Researcher: The binder covers a loop and neighbouring strand residues on the target, a BsuPI domain-containing intracellular proteinase inhibitor protein from Gemmatimonadota.

The target sequence is MSGPPVSAALDVLVRDGIELAFRVTNNEVRKLELQFPSGQTHDFAVVDSLGREIWRWSEGRLFTQALQTRVLESNASLSWSARWRESLAPGRYAAIATLLSENRPIEQRVEFVVGAAQAADSRE

The starting 82-residue minibinder is GYDVREYNDKNGRVMLELKSKKTGEKYVMRPNFKEPQKLSPEERKLYESILEELEKQEPESEEEAKAMEKVIEILKKNLAAQ

Co-folded model of the target and the binder:
């Protein structure tokens, strides 16, 4: 048993709102079958400094209500991205990305800061 | 067309369900809509297709009419923001 069998990363860029990129990589030699209870494979959320959820990517989106399996080959990755164009007040926030597979749930959390100059740009 | 209904999930959260009359395929949507989000090209095509069907059909009950109105509103807001 060597290193992590599955690795994940969440990148956050504060530019005219928030850009999020979530990647999951299968580091094993065997393929990985990811089992999902619906068409929703992932989600993103942003929480404020009080832990309140201020945005969730899945709100208002349609998802099939059917079980699905996705195969992630050895050394392959799945990637998702989203952009939220919102003027955020200066402060500390956290972005959360979730892989919604039942047999391999993964969550990544990245804290980020919005400064006064960045907040002004987001409002433009 | 679609059969449209509102229901509560296991956590008591209001959800909207669409069931294709042709295929039986079901879609669900969380209706707590704060602001429009960016849609992929495939999502845009799907939303446009569903909206077209819903605007042609007559609801079969007052409950379905209310649920359809909510779905139509959300689809339109998301599509208009693109």
């Amino acid at each position: 048993m060597s290193g992590p069998p599955v690795s994940a990363a969440l990148d956050v860029l504060v530019r005219d709102g928030i850009e999020l990129a979530f990647r999951v990589t299968n580091n094993e030699v065997r393929k990985l079958e990811l089992q999902f209870p619906s068409g929703q494979t992932h989600d993103f959320a942003v929480v404020d400094s009080l832990g309140r959820e201020i945005w969730r990517w899945s709100e208002g989106r349609l998802f099939t209500q059917a079980l699905q399996t996705r195969v992630l080959e050895s050394n392959a990755s799945l990637s998702w991205s989203a952009r939220w164009r919102e003027s955020l007040a200066p402060g500390r926030y956290a972005a959360i990305a979730t892989l919604l597979s039942e047999n391999r749930p993964i969550e990544q959390r990245v804290e980020f800061v919005v400064g006064a100059a960045q907040a002004a740009d987001s409002r433009e | 067309g679609y059969d449209v209904r509102e229901y509560n999930d296991k956590n008591g959260r209001v959800m909207l369900e669409l069931k294709s009359k042709k295929t039986g395929e079901k879609y669900v949507m969380r209706p707590n809509f704060k602001e429009p989000q960016k849609l992929s090209p495939e999502e845009r095509k799907l939303y446009e297709s569903i909206l077209e069907e819903l605007e042609k059909q007559e609801p079969e009950s007052e409950e379905e009419a209310k649920a359809m109105e909510k779905v139509i509103e959300i689809l339109k807001k998301n599509l208009a923001a693109q």

How do they meet?

Modeller: The binder's third strand and following loop run along target residues E59 to Q65, making backbone hydrogen bonds, while its two helices reach target G60, R61 and L62. All structures here are computed, so every binding effect is a prediction rather than a measurement.

Researcher: Does M29F compromise binding relative to the starting design?

Modeller: Yes, the predicted loss is large. Binder M29, in the third strand, rests against target G60, R61 and L62, and with phenylalanine no reliable complex emerges. A rigid ring may not fit where flexible methionine does.

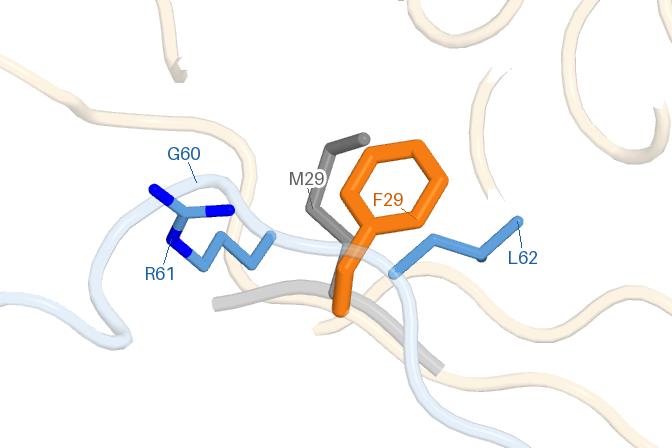
M29F beside target G60, R61 and L62, with the old side chain gray, the new one orange and target residues blue. Throughout, dashed lines are the polar contacts of just the one model drawn; some don't hold up in repeat predictions, and the text doesn't count them.

Researcher: Could Y7R+K34R cost the binder some of its grip?

Modeller: No, the modelled grip stays about the same. Binder position 7, in the first strand, gives up a faint touch on target Q65. In the loop, R34 forms a salt bridge with target E59, but binder R30 and N32 lose their bonds to that residue, suggesting an even trade. Neither replacement is kept.

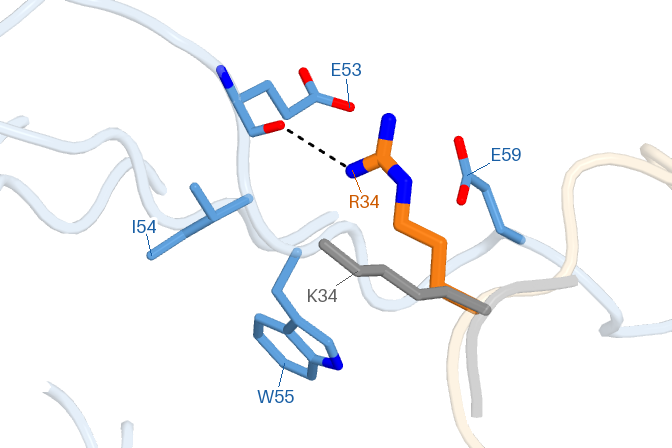
K34R with target E53, I54, W55 and E59.

Researcher: Might N32V make this a weaker binder?

Modeller: Not weaker; it is predicted to be stronger. The binder's loop asparagine hydrogen-bonds through its backbone to target E59. Valine nestles against E59 and makes a backbone bond with target G60, although binder N78 loses its own bond to G60. The compact branch may seat the loop better. This becomes the best design so far.

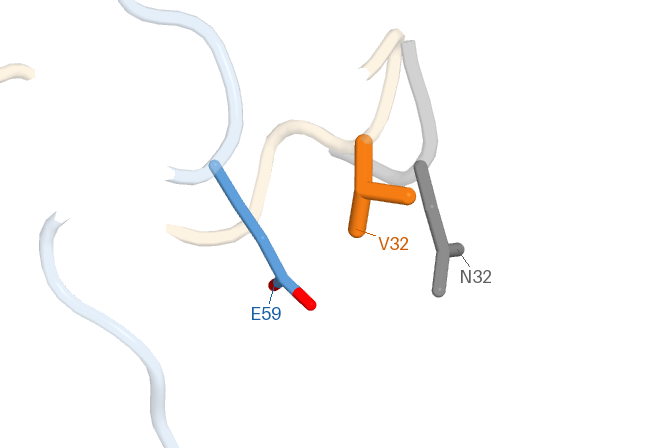
N32V next to target E59.

Researcher: What's the likely effect of E43M on that design?

Modeller: Likely a loss in binding. Binder E43, in the first helix, forms a salt bridge with target R61, whereas neutral methionine only grazes target L62. Binder Q37 also loses a hydrogen bond to the backbone of target W57. The charge pair seems to matter, and E43 stays.

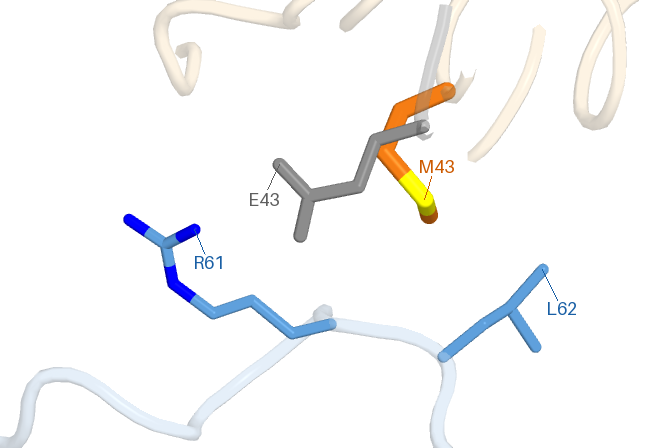
E43M near target R61 and L62.

Researcher: Does Y47E+N78T compromise binding?

Modeller: Yes, severely in the prediction, which finds no dependable arrangement. Binder Y47, in the first helix, lies against target L62 and hydrogen-bonds to its backbone, while N78, in the second, now just brushes target G60. Losing the ring is a plausible cause, but the two replacements cannot be separated.

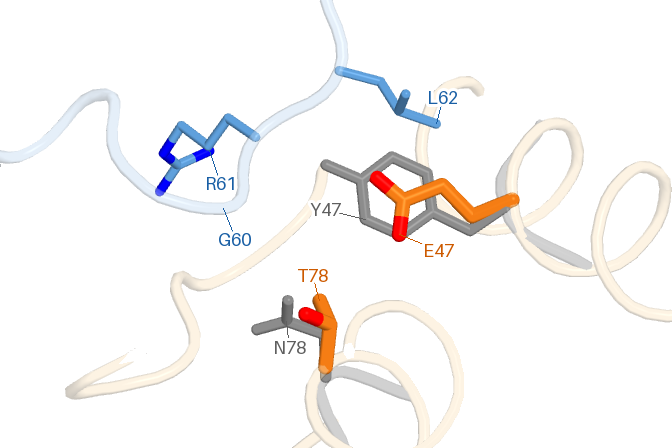
Y47E+N78T laid onto the earlier design's pose, with target G60, R61 and L62.

Researcher: Could V32T loosen the grip?

Modeller: Yes, the computed grip loosens greatly. Threonine touches target E59 and G60 but lacks valine's backbone bond to G60, and binder Y27 loses contact with target F63. Swapping a methyl for a hydroxyl may shift the loop, though these changes hardly explain so large a loss.

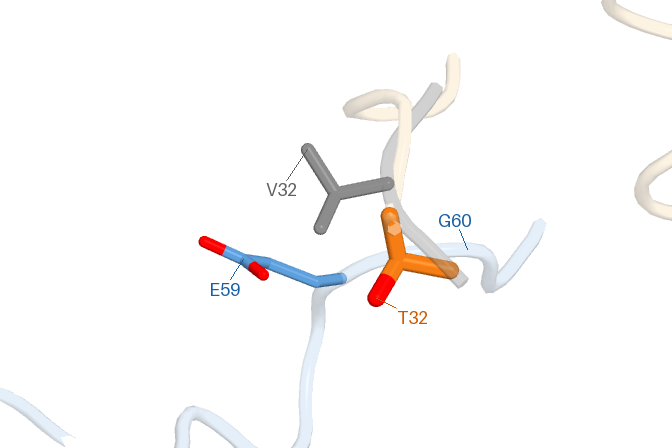
V32T beside target E59 and G60.

Researcher: Would V32R+Y47K make it a weaker binder?

Modeller: Yes, a much weaker one by prediction, with no trustworthy placement. Long, positive side chains replace the binder's valine at target E59 and G60 and its tyrosine at target L62. Either could disturb the fit or repel nearby target R61.

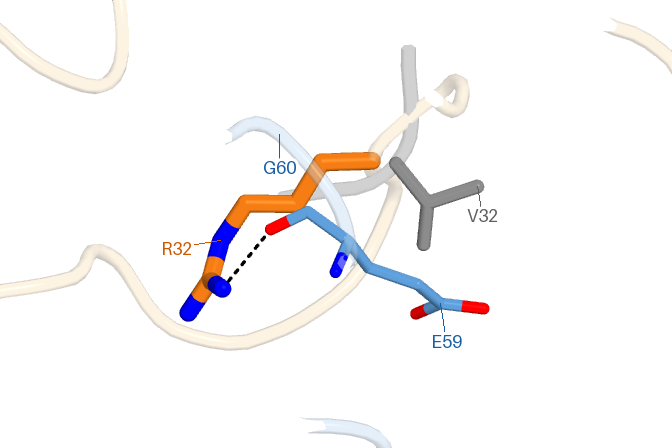
V32R with target E59 and G60.

Researcher: What should we expect from E43R+I50R?

Modeller: Likely a large loss, and the docking becomes uncertain. Both sit in the binder's first helix, where E43 pairs with target R61 and I50 skims target L62. Charge repulsion from R61 is plausible, although I50R may contribute in other ways.

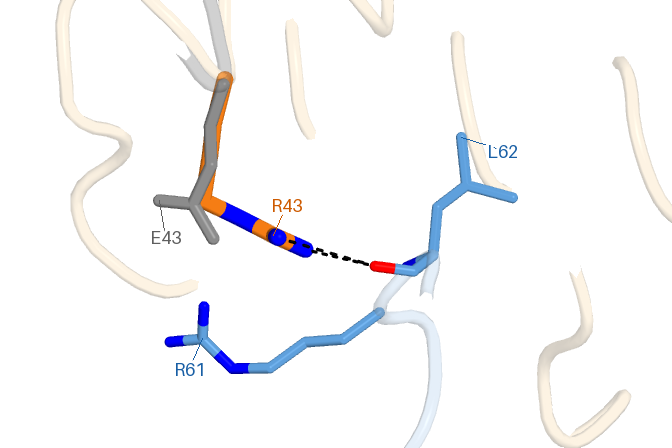
E43R near target R61 and L62.

Researcher: Does R30Y+I50W compromise binding relative to the best design so far?

Modeller: Yes, heavily in the model, leaving no credible complex. Binder R30, in the loop, has a salt bridge to target E59 and a backbone bond to G60; I50 is at the fringe of target L62. The two bulky rings may crowd the interface, but neither can be singled out.

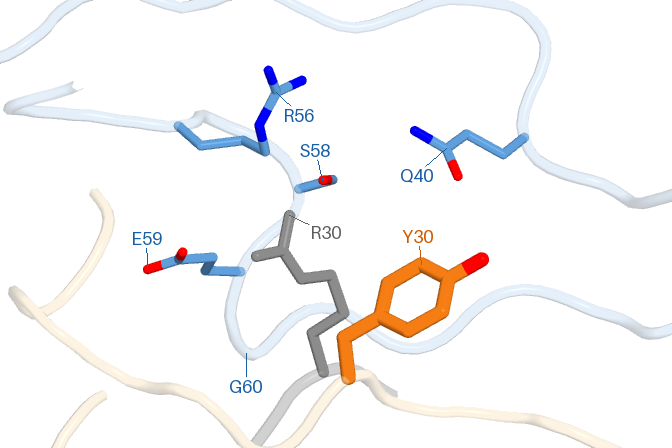
R30Y among target Q40, R56, S58, E59 and G60.

Researcher: Could L18K+V32I cost the binder some grip?

Modeller: Yes, much of its predicted grip, and its position becomes unclear. L18K puts a charge in the binder's second strand, close to hydrophobic target L62. V32I enlarges the side chain against target E59. Either the charge or the extra bulk could be responsible.

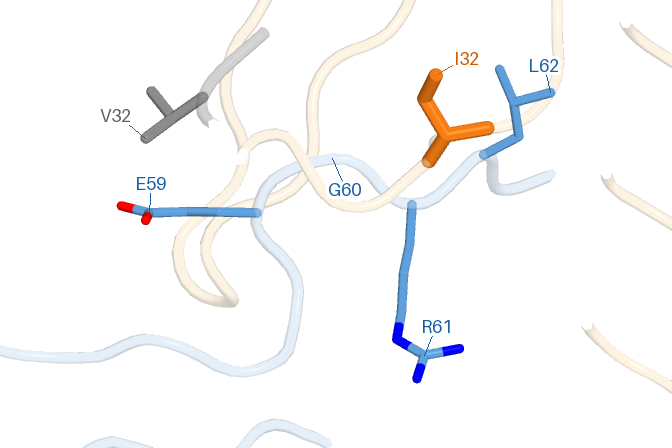
V32I laid onto the earlier design's pose, with target E59, G60, R61 and L62.

Researcher: I wonder whether E43P weakens the binder.

Modeller: Yes, it is expected to be far weaker. Proline makes no lasting target contact, so the salt bridge to target R61 disappears. Binder V32 and Q37 lose bonds to the backbones of target G60 and W57, although binder N78 regains its G60 bond. Proline may also distort the helix, which would explain why it fares worse than methionine.

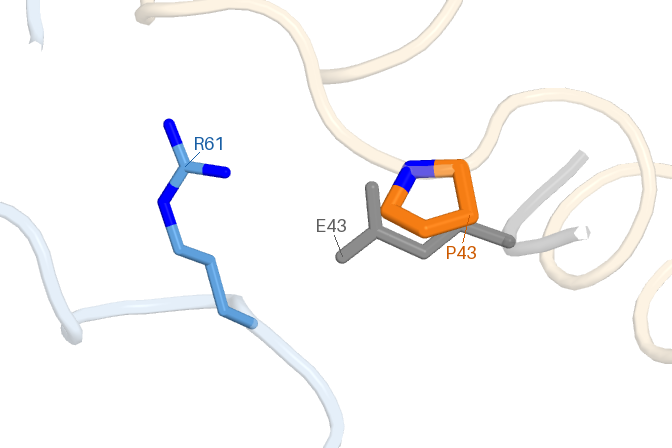
E43P facing target R61.

Researcher: What's the likely effect of E35F+E43K?

Modeller: Likely a steep loss, with no convincing binding mode. Binder E35, in the loop, touches and hydrogen-bonds to target W84, though it sits near the like charge of target E86. Phenylalanine cannot make that bond, and K43 reverses the charge facing target R61. The reversal fits the other losses at position 43, but E35F's share is unknown.

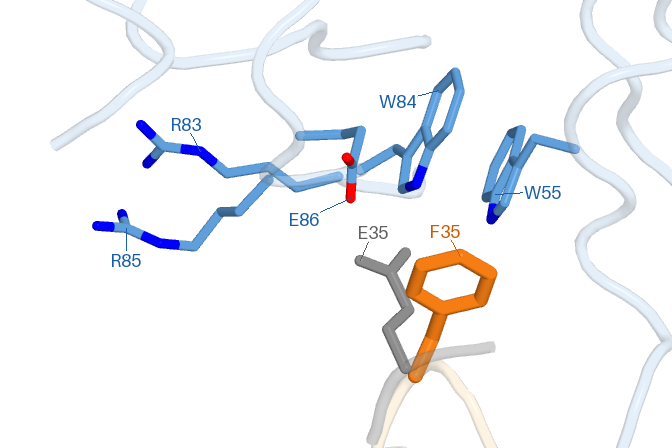
E35F with target W55, R83, W84, R85 and E86.

Researcher: Does R30N+Q37F compromise binding?

Modeller: No, it's a predicted improvement. In the binder's loop, N30 keeps the contact with target E59 and the backbone bond to G60, shedding both the salt bridge and a like-charge encounter with target R56. F37 trades glutamine's hydrogen bonds to target W57, E59 and R61 for a ring lying against G60 and R61.

Binder Y47 gains a bond to target G60, while binder Y27, V32 and E35 lose links to target F63, G60 and W84, respectively. Less repulsion or better packing could explain the gain. Both replacements join N32V in the best design so far.

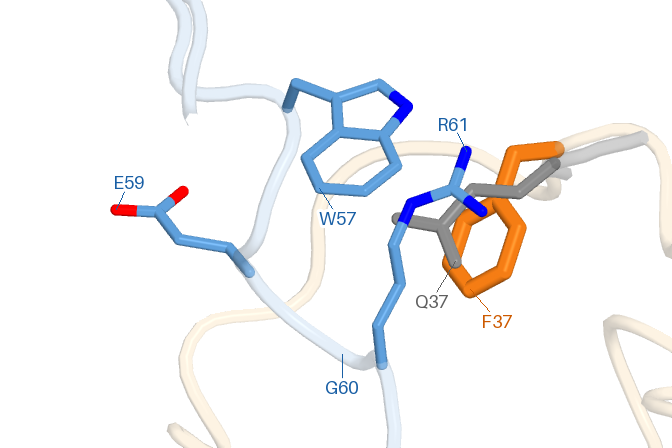
Q37F beside target W57, E59, G60 and R61.

Researcher: Could F37Y loosen the grip?

Modeller: No, the predicted grip is about as before. Tyrosine still covers target G60 and R61 and adds a hydrogen bond to the G60 backbone, but binder Y47 loses its bond there. Binder Y27 regains contact with target F63. The hydroxyl seems to add little overall, so F37 stays.

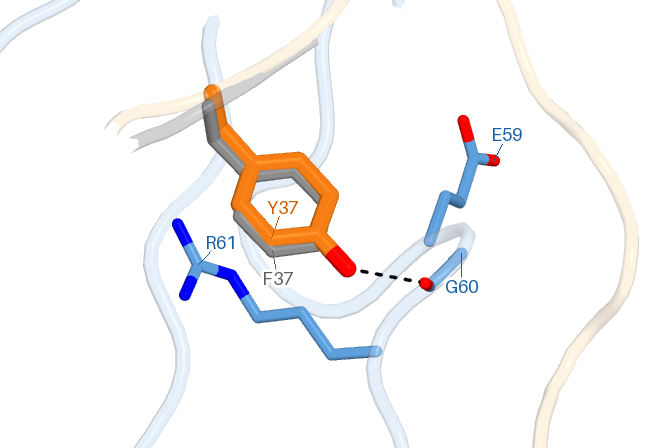
F37Y with target E59, G60 and R61.

Researcher: Might K26M+F37L make it a weaker binder?

Modeller: Yes, it is computed to be weaker. Binder M26, in the third strand, retains the backbone bond to target Q65, and L37 still meets target G60 and R61, but binder I74, in the second helix, loses contact with G60. Leucine may cover this patch less well than a ring, though K26M could also be responsible. Neither is kept.

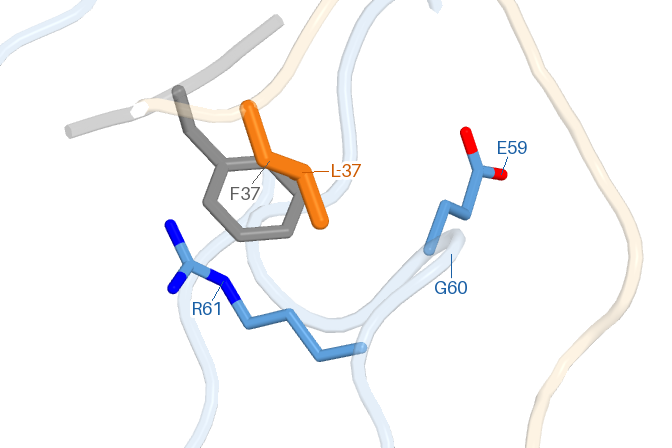
F37L with target E59, G60 and R61.

Researcher: What's the likely effect of V28F?

Modeller: Likely a gain in binding. Valine, in the binder's third strand, touches target Q65 and makes a backbone bond with F63. Phenylalanine preserves that bond and spreads across target S38, F63, T64 and Q65. Binder L18 and Y27 also settle against target L62 and F63, respectively. The ring probably fills surface that valine leaves uncovered, and it is kept.

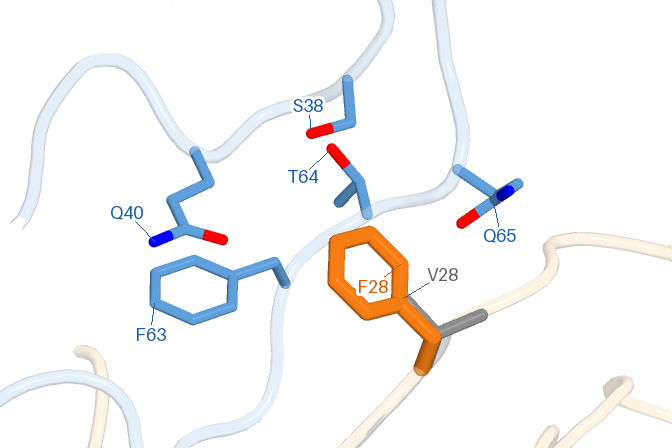
V28F among target S38, Q40, F63, T64 and Q65.

Researcher: Which candidate is best overall?

Modeller: The one carrying V28F+R30N+N32V+Q37F, whose predicted binding is far better than the starting design's, with a confidently modelled interface.

Its sequence is GYDVREYNDKNGRVMLELKSKKTGEKYFMNPVFKEPFKLSPEERKLYESILEELEKQEPESEEEAKAMEKVIEILKKNLAAQ

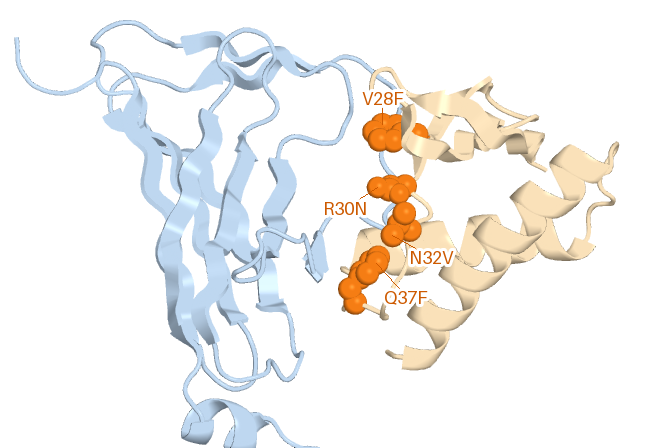
The whole final complex, with the target pale blue, the binder pale orange and side chains that differ from the start as orange spheres.

Researcher: What does this target want from a binder?

Modeller: The predictions favor backbone pairing of binder positions 26, 28 and 30 with target Q65, F63 and G60. Around it, they favor an aromatic ring at binder position 28, flexible methionine at 29, compact valine at 32 and glutamate at 43 opposite target R61. Asparagine at 30 with phenylalanine at 37 is favored as a pair, and tyrosine serves about equally at 37. Binder Y47 against target L62 looks worth keeping, though it is never replaced alone.

They argue against phenylalanine at 29, threonine at 32 and any loss of the negative charge at 43, especially to proline. With less certainty, they also disfavor new positive charges or extra bulk on the binder near target R61 and L62.